Side-chain replacements in a minibinder against a Magnetobacterium DNA repair protein

The target was the methylated-DNA--[protein]-cysteine S-methyltransferase of Magnetobacterium, a member of a family that repairs alkylated DNA. Its site combined a hydrophobic N-terminal stretch, a loop with exposed backbone, and a helix bearing both nonpolar and charged side chains. All structures were computed, and every effect on binding was a judgement drawn from a predicted interface, not a measurement.

Target sequence: MLLLLFGDKASVIVYYDGIDSPIGVVYVVFEGEVLKAVTLERPRCVAHSVSPAIRDQFDEYFAGSRVVFDMRFSLEGVTSFCLDVYTALERVPYGNLCTYKELAKWVGVVGGARAVGQALKKNPLPIVIPCHRVIASDGSLGGFLLGLDVKRWLLEKEKTKKEGGSAPSSDLPRKGTSPLDPIFAMLF

Starting binder sequence: MEEIIRRFYEELKRRRSDLKVDFEEFLRLYKEGKIDIKRVYLEYGRGNPELYRVFMEWYDESKKQ

In silico complex, binder last:
């Protein structure tokens, strides 16, 4: 697979680091320079500091000044369906939302909101792969593998401007709005 | 589709100097189903606006099939 393109996949140690954040300590699991997992529960592998470049990206995201993570990810072992779901989230940039129904439609599974929800539950890289941006059609949060309080916090943070405005909108969920928009063009 | 894949390859190579294959081999592997553009983009390409635009063009085009 990707060995055909890049070749240098020698495994090194698997380690974790903890990043202080407004949602608690965010644990990130790496193998070399490749992100393998994001969780709020302390991993069992060895502790080791991530590079300043990696730590800065998380600090910047939580501070509101970063809208895209730029690092190597591992989606090894992710099924084709889950990959399709996570790929479709590329249509939902920072500060935007979609519904489970819309996401199911984008991946071509009519009536597949439940299946999409299961795929989002299996996301190894929450926050970085933004499954928190998916909500129910009625505007309710649905579920989130890091907990609904965290999901609400992330959505409110992303909706407010980078300067940290704290005026939550009563229309926080964006109903029926296509995420294919120029936000990426404006940010890059 | 072939032109979109060419542009994707060019942006990927600009970003990843460690890319081992030239375009002819990349295209061959793509046509043989041995590489998955979605996985390549998600694992190696996020954070780059030019690559994102080409990827989304590929993605939208692939869904017409």
């Amino acid at each position: 697979m990707l060995l055909l393109l890049f070749g240098d996949k020698a495994s090194v140690i698997v380690y974790y680091d903890g990043i202080d954040s407004p949602i608690g300590v965010v644990y990130v699991v790496f193998e070399g320079e490749v992100l393998k997992a994001v969780t709020l529960e302390r991993p069992r592998c060895v502790a080791h500091s991530v590079s300043p470049a990696i730590r800065d990206q998380f600090d910047e995201y939580f501070a509101g000044s970063r809208v895209v993570f730029d690092m190597r990810f591992s989606l090894e072992g992710v099924t084709s369906f889950c990959l399709d779901v996570y790929t479709a989230l590329e249509r939902v940039p920072y500060g935007n939302l979609c519904t489970y129904k819309e996401l199911a439609k984008w991946v071509g599974v009519v009536g597949g909101a439940r299946a999409v929800g299961q795929a989002l539950k299996k996301n190894p890289l929450p926050i970085v792969i933004p499954c928190h941006r998916v909500i129910a059609s009625d505007g309710s949060l649905g579920g989130f593998l890091l907990g609904l309080d965290v999901k609400r916090w992330l959505l409110e943070k992303e909706k407010t401007k980078k300067e940290g405005g704290s005026a939550p909108s009563s229309d926080l969920p964006r109903k029926g709005t296509s995420p294919l928009d120029p936000i990426f063009a404006m940010l890059f | 589709m072939e032109e979109i894949i060419r542009r994707f390859y060019e942006e990927l190579k600009r970003r990843r100097s460690d890319l081992k294959v030239d375009f002819e081999e990349f295209l061959r592997l793509y046509k043989e189903g041995k590489i998955d553009i979605k996985r390549v983009y998600l694992e190696y390409g996020r954070g780059n606006p030019e690559l994102y635009r080409v990827f989304m063009e590929w993605y939208d085009e692939s869904k017409k099939q």

The 65-residue binder had four helices. The loop after its first helix lay against target L5 and F6, its third helix met target F73 and L75, and its third and fourth helices faced the target helix carrying T87, E90 and R91. Each trial made replacements in the template, meaning the best design up to that point.

Trial 1, R16Y+L19F+L29E+Y52K, gave a better predicted binder. Binder R16 had packed against target F6 but lay near the like charge of target R72; tyrosine touched both without that repulsion, and binder D18 gained a salt bridge to R72. F19 covered target L5 and F6, as leucine had. E29 touched target L3 instead of L4, and K52 exchanged a hydrogen bond to the backbone of target E90 for a salt bridge with its side chain. No single replacement could be credited, and all four entered the template.

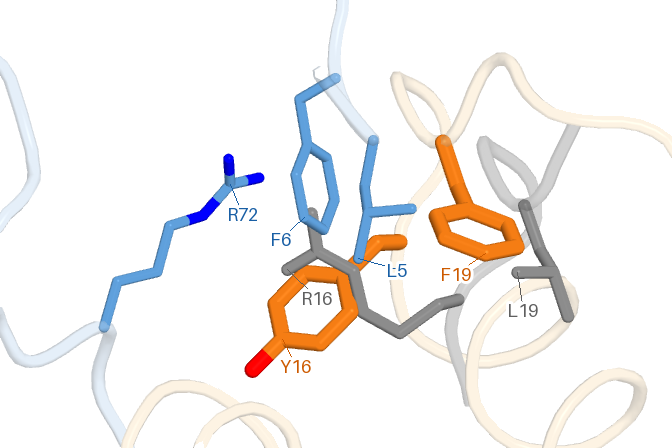
Binder R16Y and L19F beside target L5, F6 and R72, with old side chains in gray, new ones in orange and target residues in blue. Here and below, any dashes link polar atoms that lie close in one sampled model; a bond that most other predictions lack is treated as absent in the text.

In trial 2, D18L+F26I+D36Y+Y44F underperformed severely in silico, and the binder could not be placed reliably. In the template, D18 had paired with target R72, F26 had rested on target L5, Y44 had lain against target F6 and R72, and D36 had only grazed target L83. Losing the charge pair and shrinking a hydrophobic contact were plausible causes, but could not be separated from the other changes.

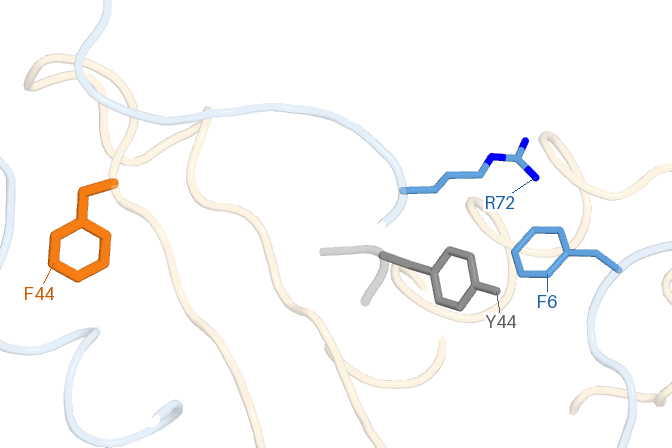
Binder Y44F, overlaid on the template's pose, with target F6 and R72.

Trial 3, E43G, made the modelled interaction much weaker. The glutamate, in the third helix, had packed against target F73 and L75 and hydrogen-bonded to the backbone of both. Glycine kept only the backbone-to-backbone bond with F73. The side chain therefore seemed important for gripping this loop, although glycine may also have loosened the helix.

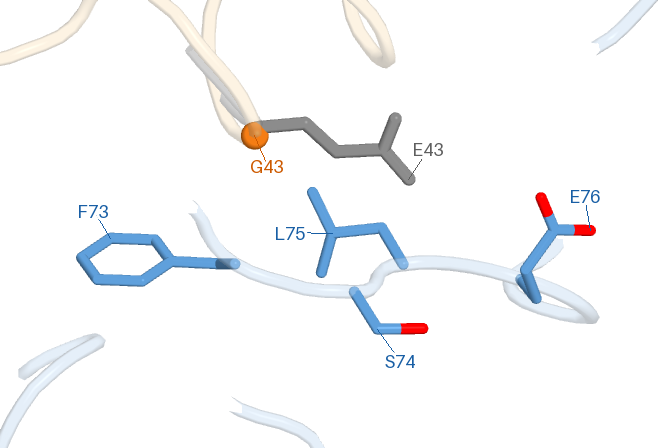
Binder E43G beside target F73, S74, L75 and E76.

With M56W in trial 4, the design was expected to be a stronger binder. The methionine, in the fourth helix, had made no consistent target contact, whereas tryptophan reached target R91. A broad indole ring suits the flat, charged end of an arginine, and this contact apparently outweighed the loss of binder Y59's packing on target T87. W56 joined the template.

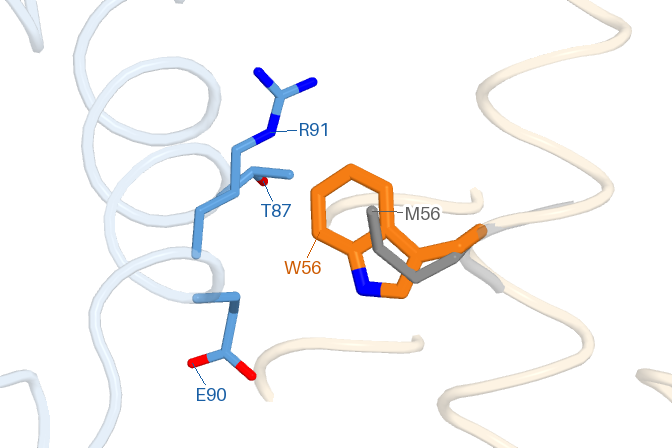
Binder M56W with target T87, E90 and R91.

Trial 5 combined D18S+F26Y+R39S+V40P and produced a far poorer predicted binder, with no dependable docking position. D18 had formed salt bridges with target K9 and R72, F26 and V40 had packed on target L5, and R39 had touched target L83 while bonding to the backbone of target L75 and V78. Serine lacks the charge and reach of either residue it replaced, and proline could have distorted the third helix.

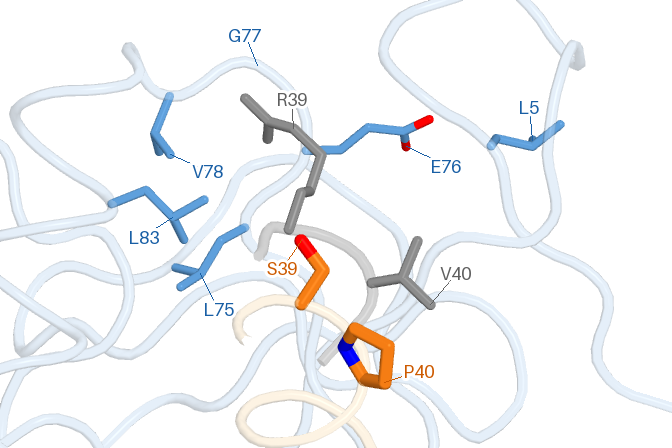
Binder R39S and V40P with target L5, L75, E76, G77, V78 and L83.

S62A, in trial 6, left predicted binding essentially unchanged. Neither side chain at this fourth-helix position engaged the target consistently. Binder Y59 regained its contact with target T87, without evident benefit, and the template kept serine.

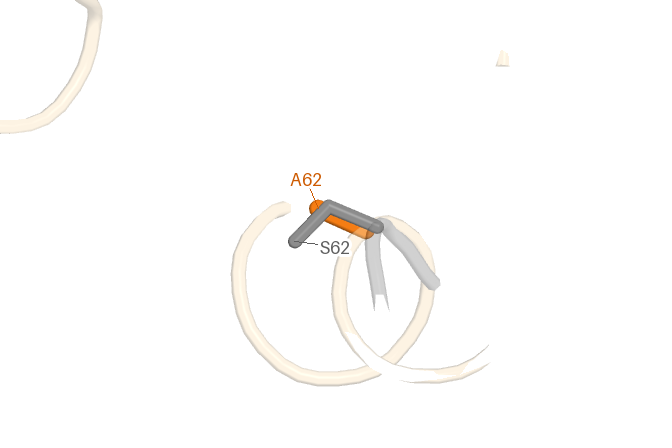
Binder S62A, with no target residue near enough to be drawn.

In trial 7, R46Y+K52R weakened the modelled interaction. R46, in the loop after the third helix, had formed a salt bridge with target E90 and a hydrogen bond to the backbone of target V128. Tyrosine preserved the packing on target F73 and E90 but lost both polar links. R52 formed a salt bridge with E90, which K52 by then hardly reached, yet this apparently did not compensate. The pair was discarded.

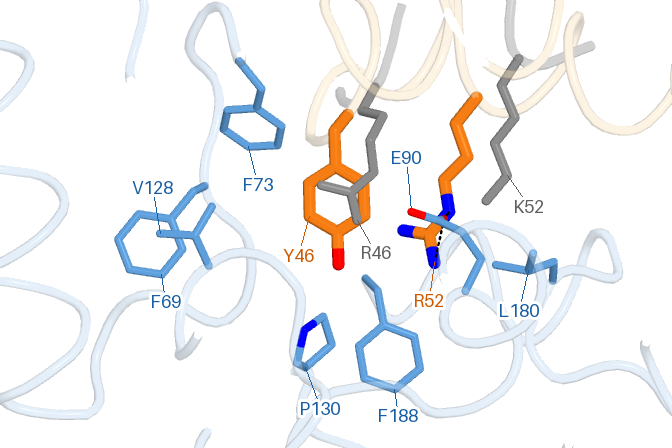
Binder R46Y and K52R amid target residues including F73, E90, V128 and P130.

Trial 8, D60E, performed much like the template in silico. Although D60 had paired with target R91 in the starting design, it no longer held a steady contact, and the longer glutamate made none either. Aspartate was retained.

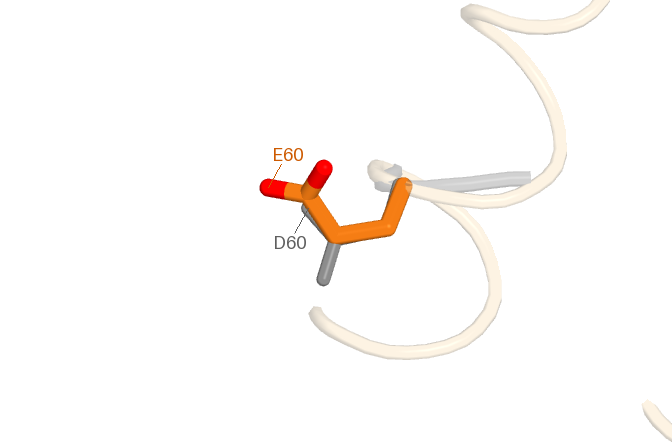
Binder D60E, with no target residue within drawing range.

The F19D+E43F variant of trial 9 was expected to be a much weaker binder. Aspartate, small and charged, gave up F19's packing on target L5 and F6, and neighbouring binder K20 lost its backbone bond to L5. F43 touched target L3, V34, R72 and F73, but lacked the glutamate's hydrogen bonds to F73 and L75. Both regions were disturbed, so either replacement could have been responsible.

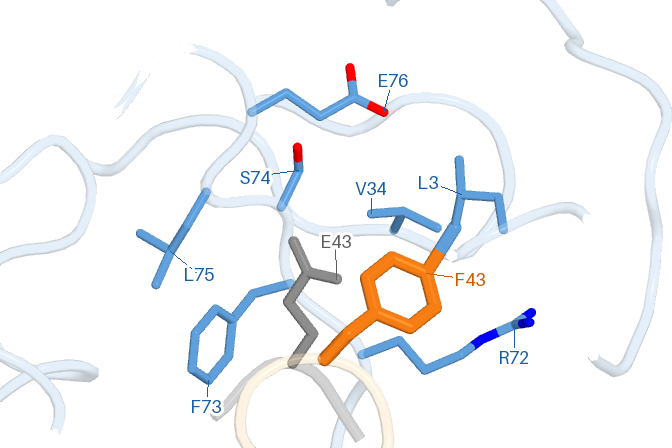
Binder E43F among target residues including L3, V34, R72, F73 and L75.

Trial 10, Y16F+F19W+K38H+Y41F, fell far below the template in silico. F16 and W19 kept their predecessors' packing partners around target F6. In the third helix, H38 touched target T87 but lost the lysine's salt bridge to target D84, while F41 still lay against target E90 without a hydroxyl to bond to it. These polar losses may have mattered, as may the bulk of tryptophan.

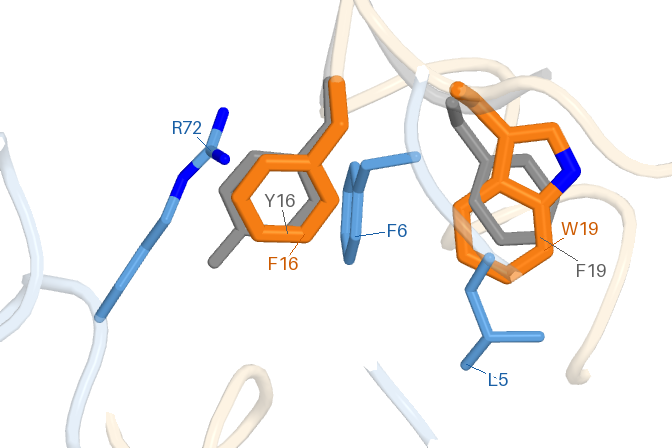
Binder Y16F and F19W beside target L5, F6 and R72.

In trial 11, E43Q+N48S outperformed the template in silico. Glutamine retained the packing and hydrogen bonds to target F73 and L75, though not the contact with target S74, and binder K38 and Y59 gained contacts with target T87. Loop position 48 had no steady partner before or after. A neutral amide may suit the exposed target backbone better than a carboxylate, but the contacts did not settle the cause. Both replacements were carried forward.

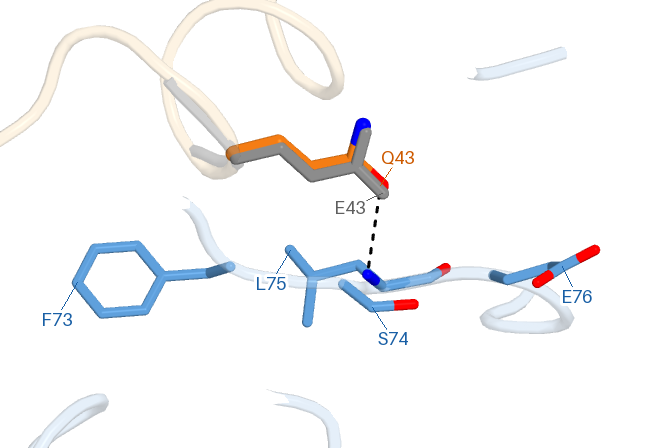
Binder E43Q beside target F73, S74, L75 and E76.

F19S, in trial 12, yielded a much poorer predicted binder. Serine hydrogen-bonded to the backbone of target L5 and still touched target F6, but no longer packed on L5. Adjacent binder D18 also lost its contacts with target F6, G7 and K9. The phenyl ring thus appeared both to cover the hydrophobic patch and to position the binder's loop.

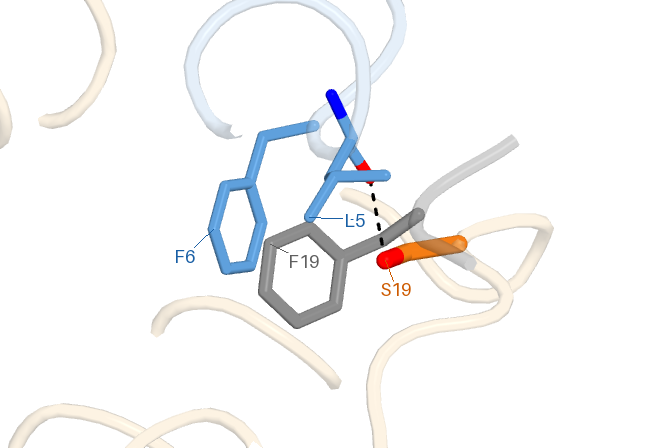
Binder F19S with target L5 and F6.

Trial 13, I35M, made no appreciable difference to the modelled interaction. Isoleucine, in the loop before the third helix, had brushed target L5, and methionine only brushed target L3 and L5. This peripheral exchange was not kept.

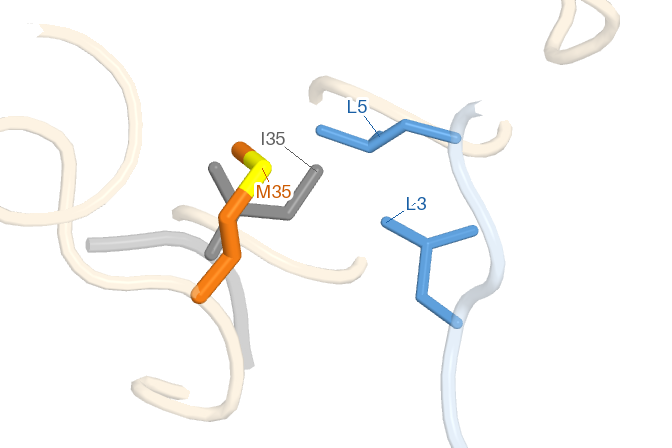
Binder I35M near target L3 and L5.

With F19Y in trial 14, the modelled interaction became weaker. Tyrosine still packed on target L5 and F6, but binder D18 lost its bonds to target G7 and K9, and binder F26 lost contact with L5. The added hydroxyl probably fitted poorly in this nonpolar setting and shifted its neighbours. The template kept phenylalanine.

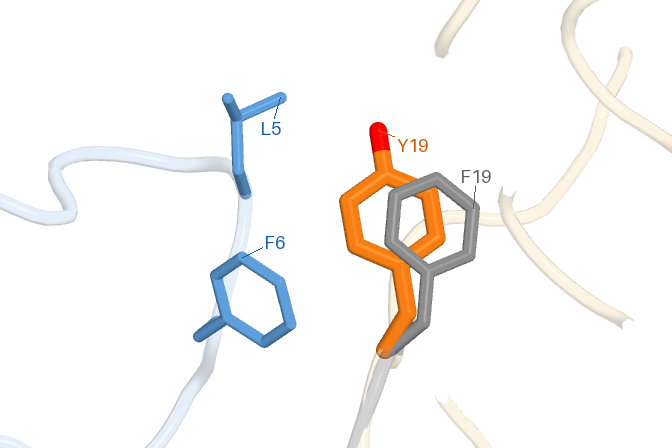
Binder F19Y with target L5 and F6.

Trial 15, D18N, underperformed in silico. Asparagine preserved the packing on target F6 and the backbone bond to target G7, but lost the salt bridges with target K9 and R72. Since the two side chains are similar in shape, the negative charge was the likely advantage of aspartate.

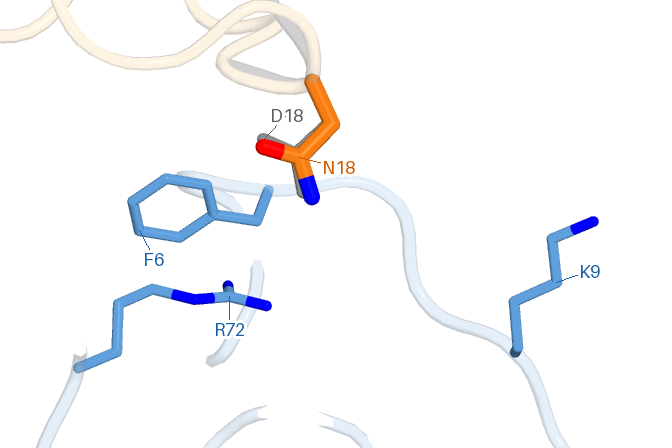
Binder D18N with target F6, K9 and R72.

In trial 16, R15Q+K38H+V40P+Y59D was expected to be a far weaker binder, and no trustworthy arrangement emerged. In the template, R15 and K38 had paired with target D70 and D84, V40 had packed on target L5, and K38 and Y59 on target T87. The variant removed two full positive charges and an aromatic ring and put proline into a helix, any of which could have contributed.

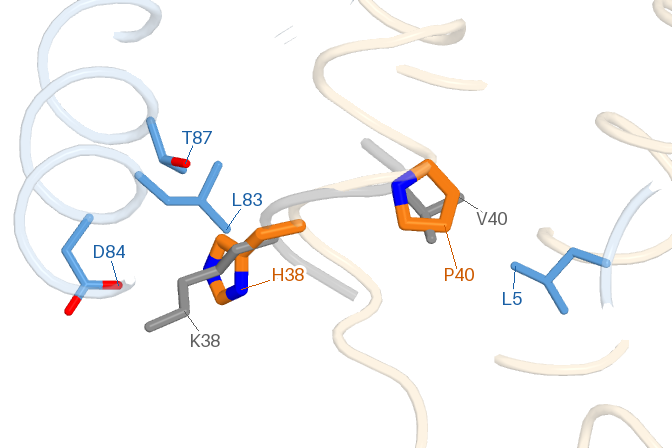
Binder K38H and V40P with target L5, L83, D84 and T87.

The best design overall came from trial 11 and carried R16Y+L19F+L29E+E43Q+N48S+Y52K+M56W. It was a far better predicted binder than the starting design, with a confidently modelled interface.

Final binder sequence: MEEIIRRFYEELKRRYSDFKVDFEEFLREYKEGKIDIKRVYLQYGRGSPELKRVFWEWYDESKKQ

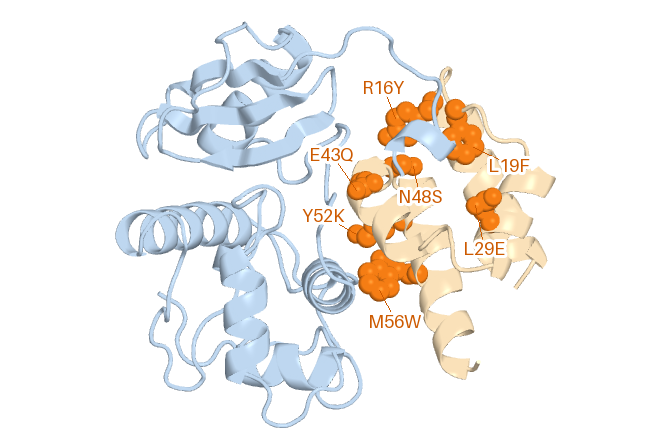
The whole final complex, with the target in pale blue, the binder in pale orange and side chains differing from the start as orange spheres.

The predictions favored hydrophobic cover for target L5 and F6, centred on phenylalanine at binder position 19 and supported by Y16, F26, V40 and Y44. They also favored a negative charge at 18 between target K9 and R72, a hydrogen-bonding side chain such as glutamine at 43 against target F73 and L75, and tryptophan at 56 against target R91. Binder L42 packed between the target loop and helix throughout the successive templates' designs from start to finish, though it was never varied. Positive side chains at 15, 38 and 46 matched target D70, D84 and E90, and R39 bonded to the target backbone, but these were replaced only in combinations. Binder positions 35, 60 and 62 tolerated conservative changes. The predictions argued against serine or tyrosine at 19, glycine at 43 and removal of the charge at 18, and, less conclusively, against proline in the third helix.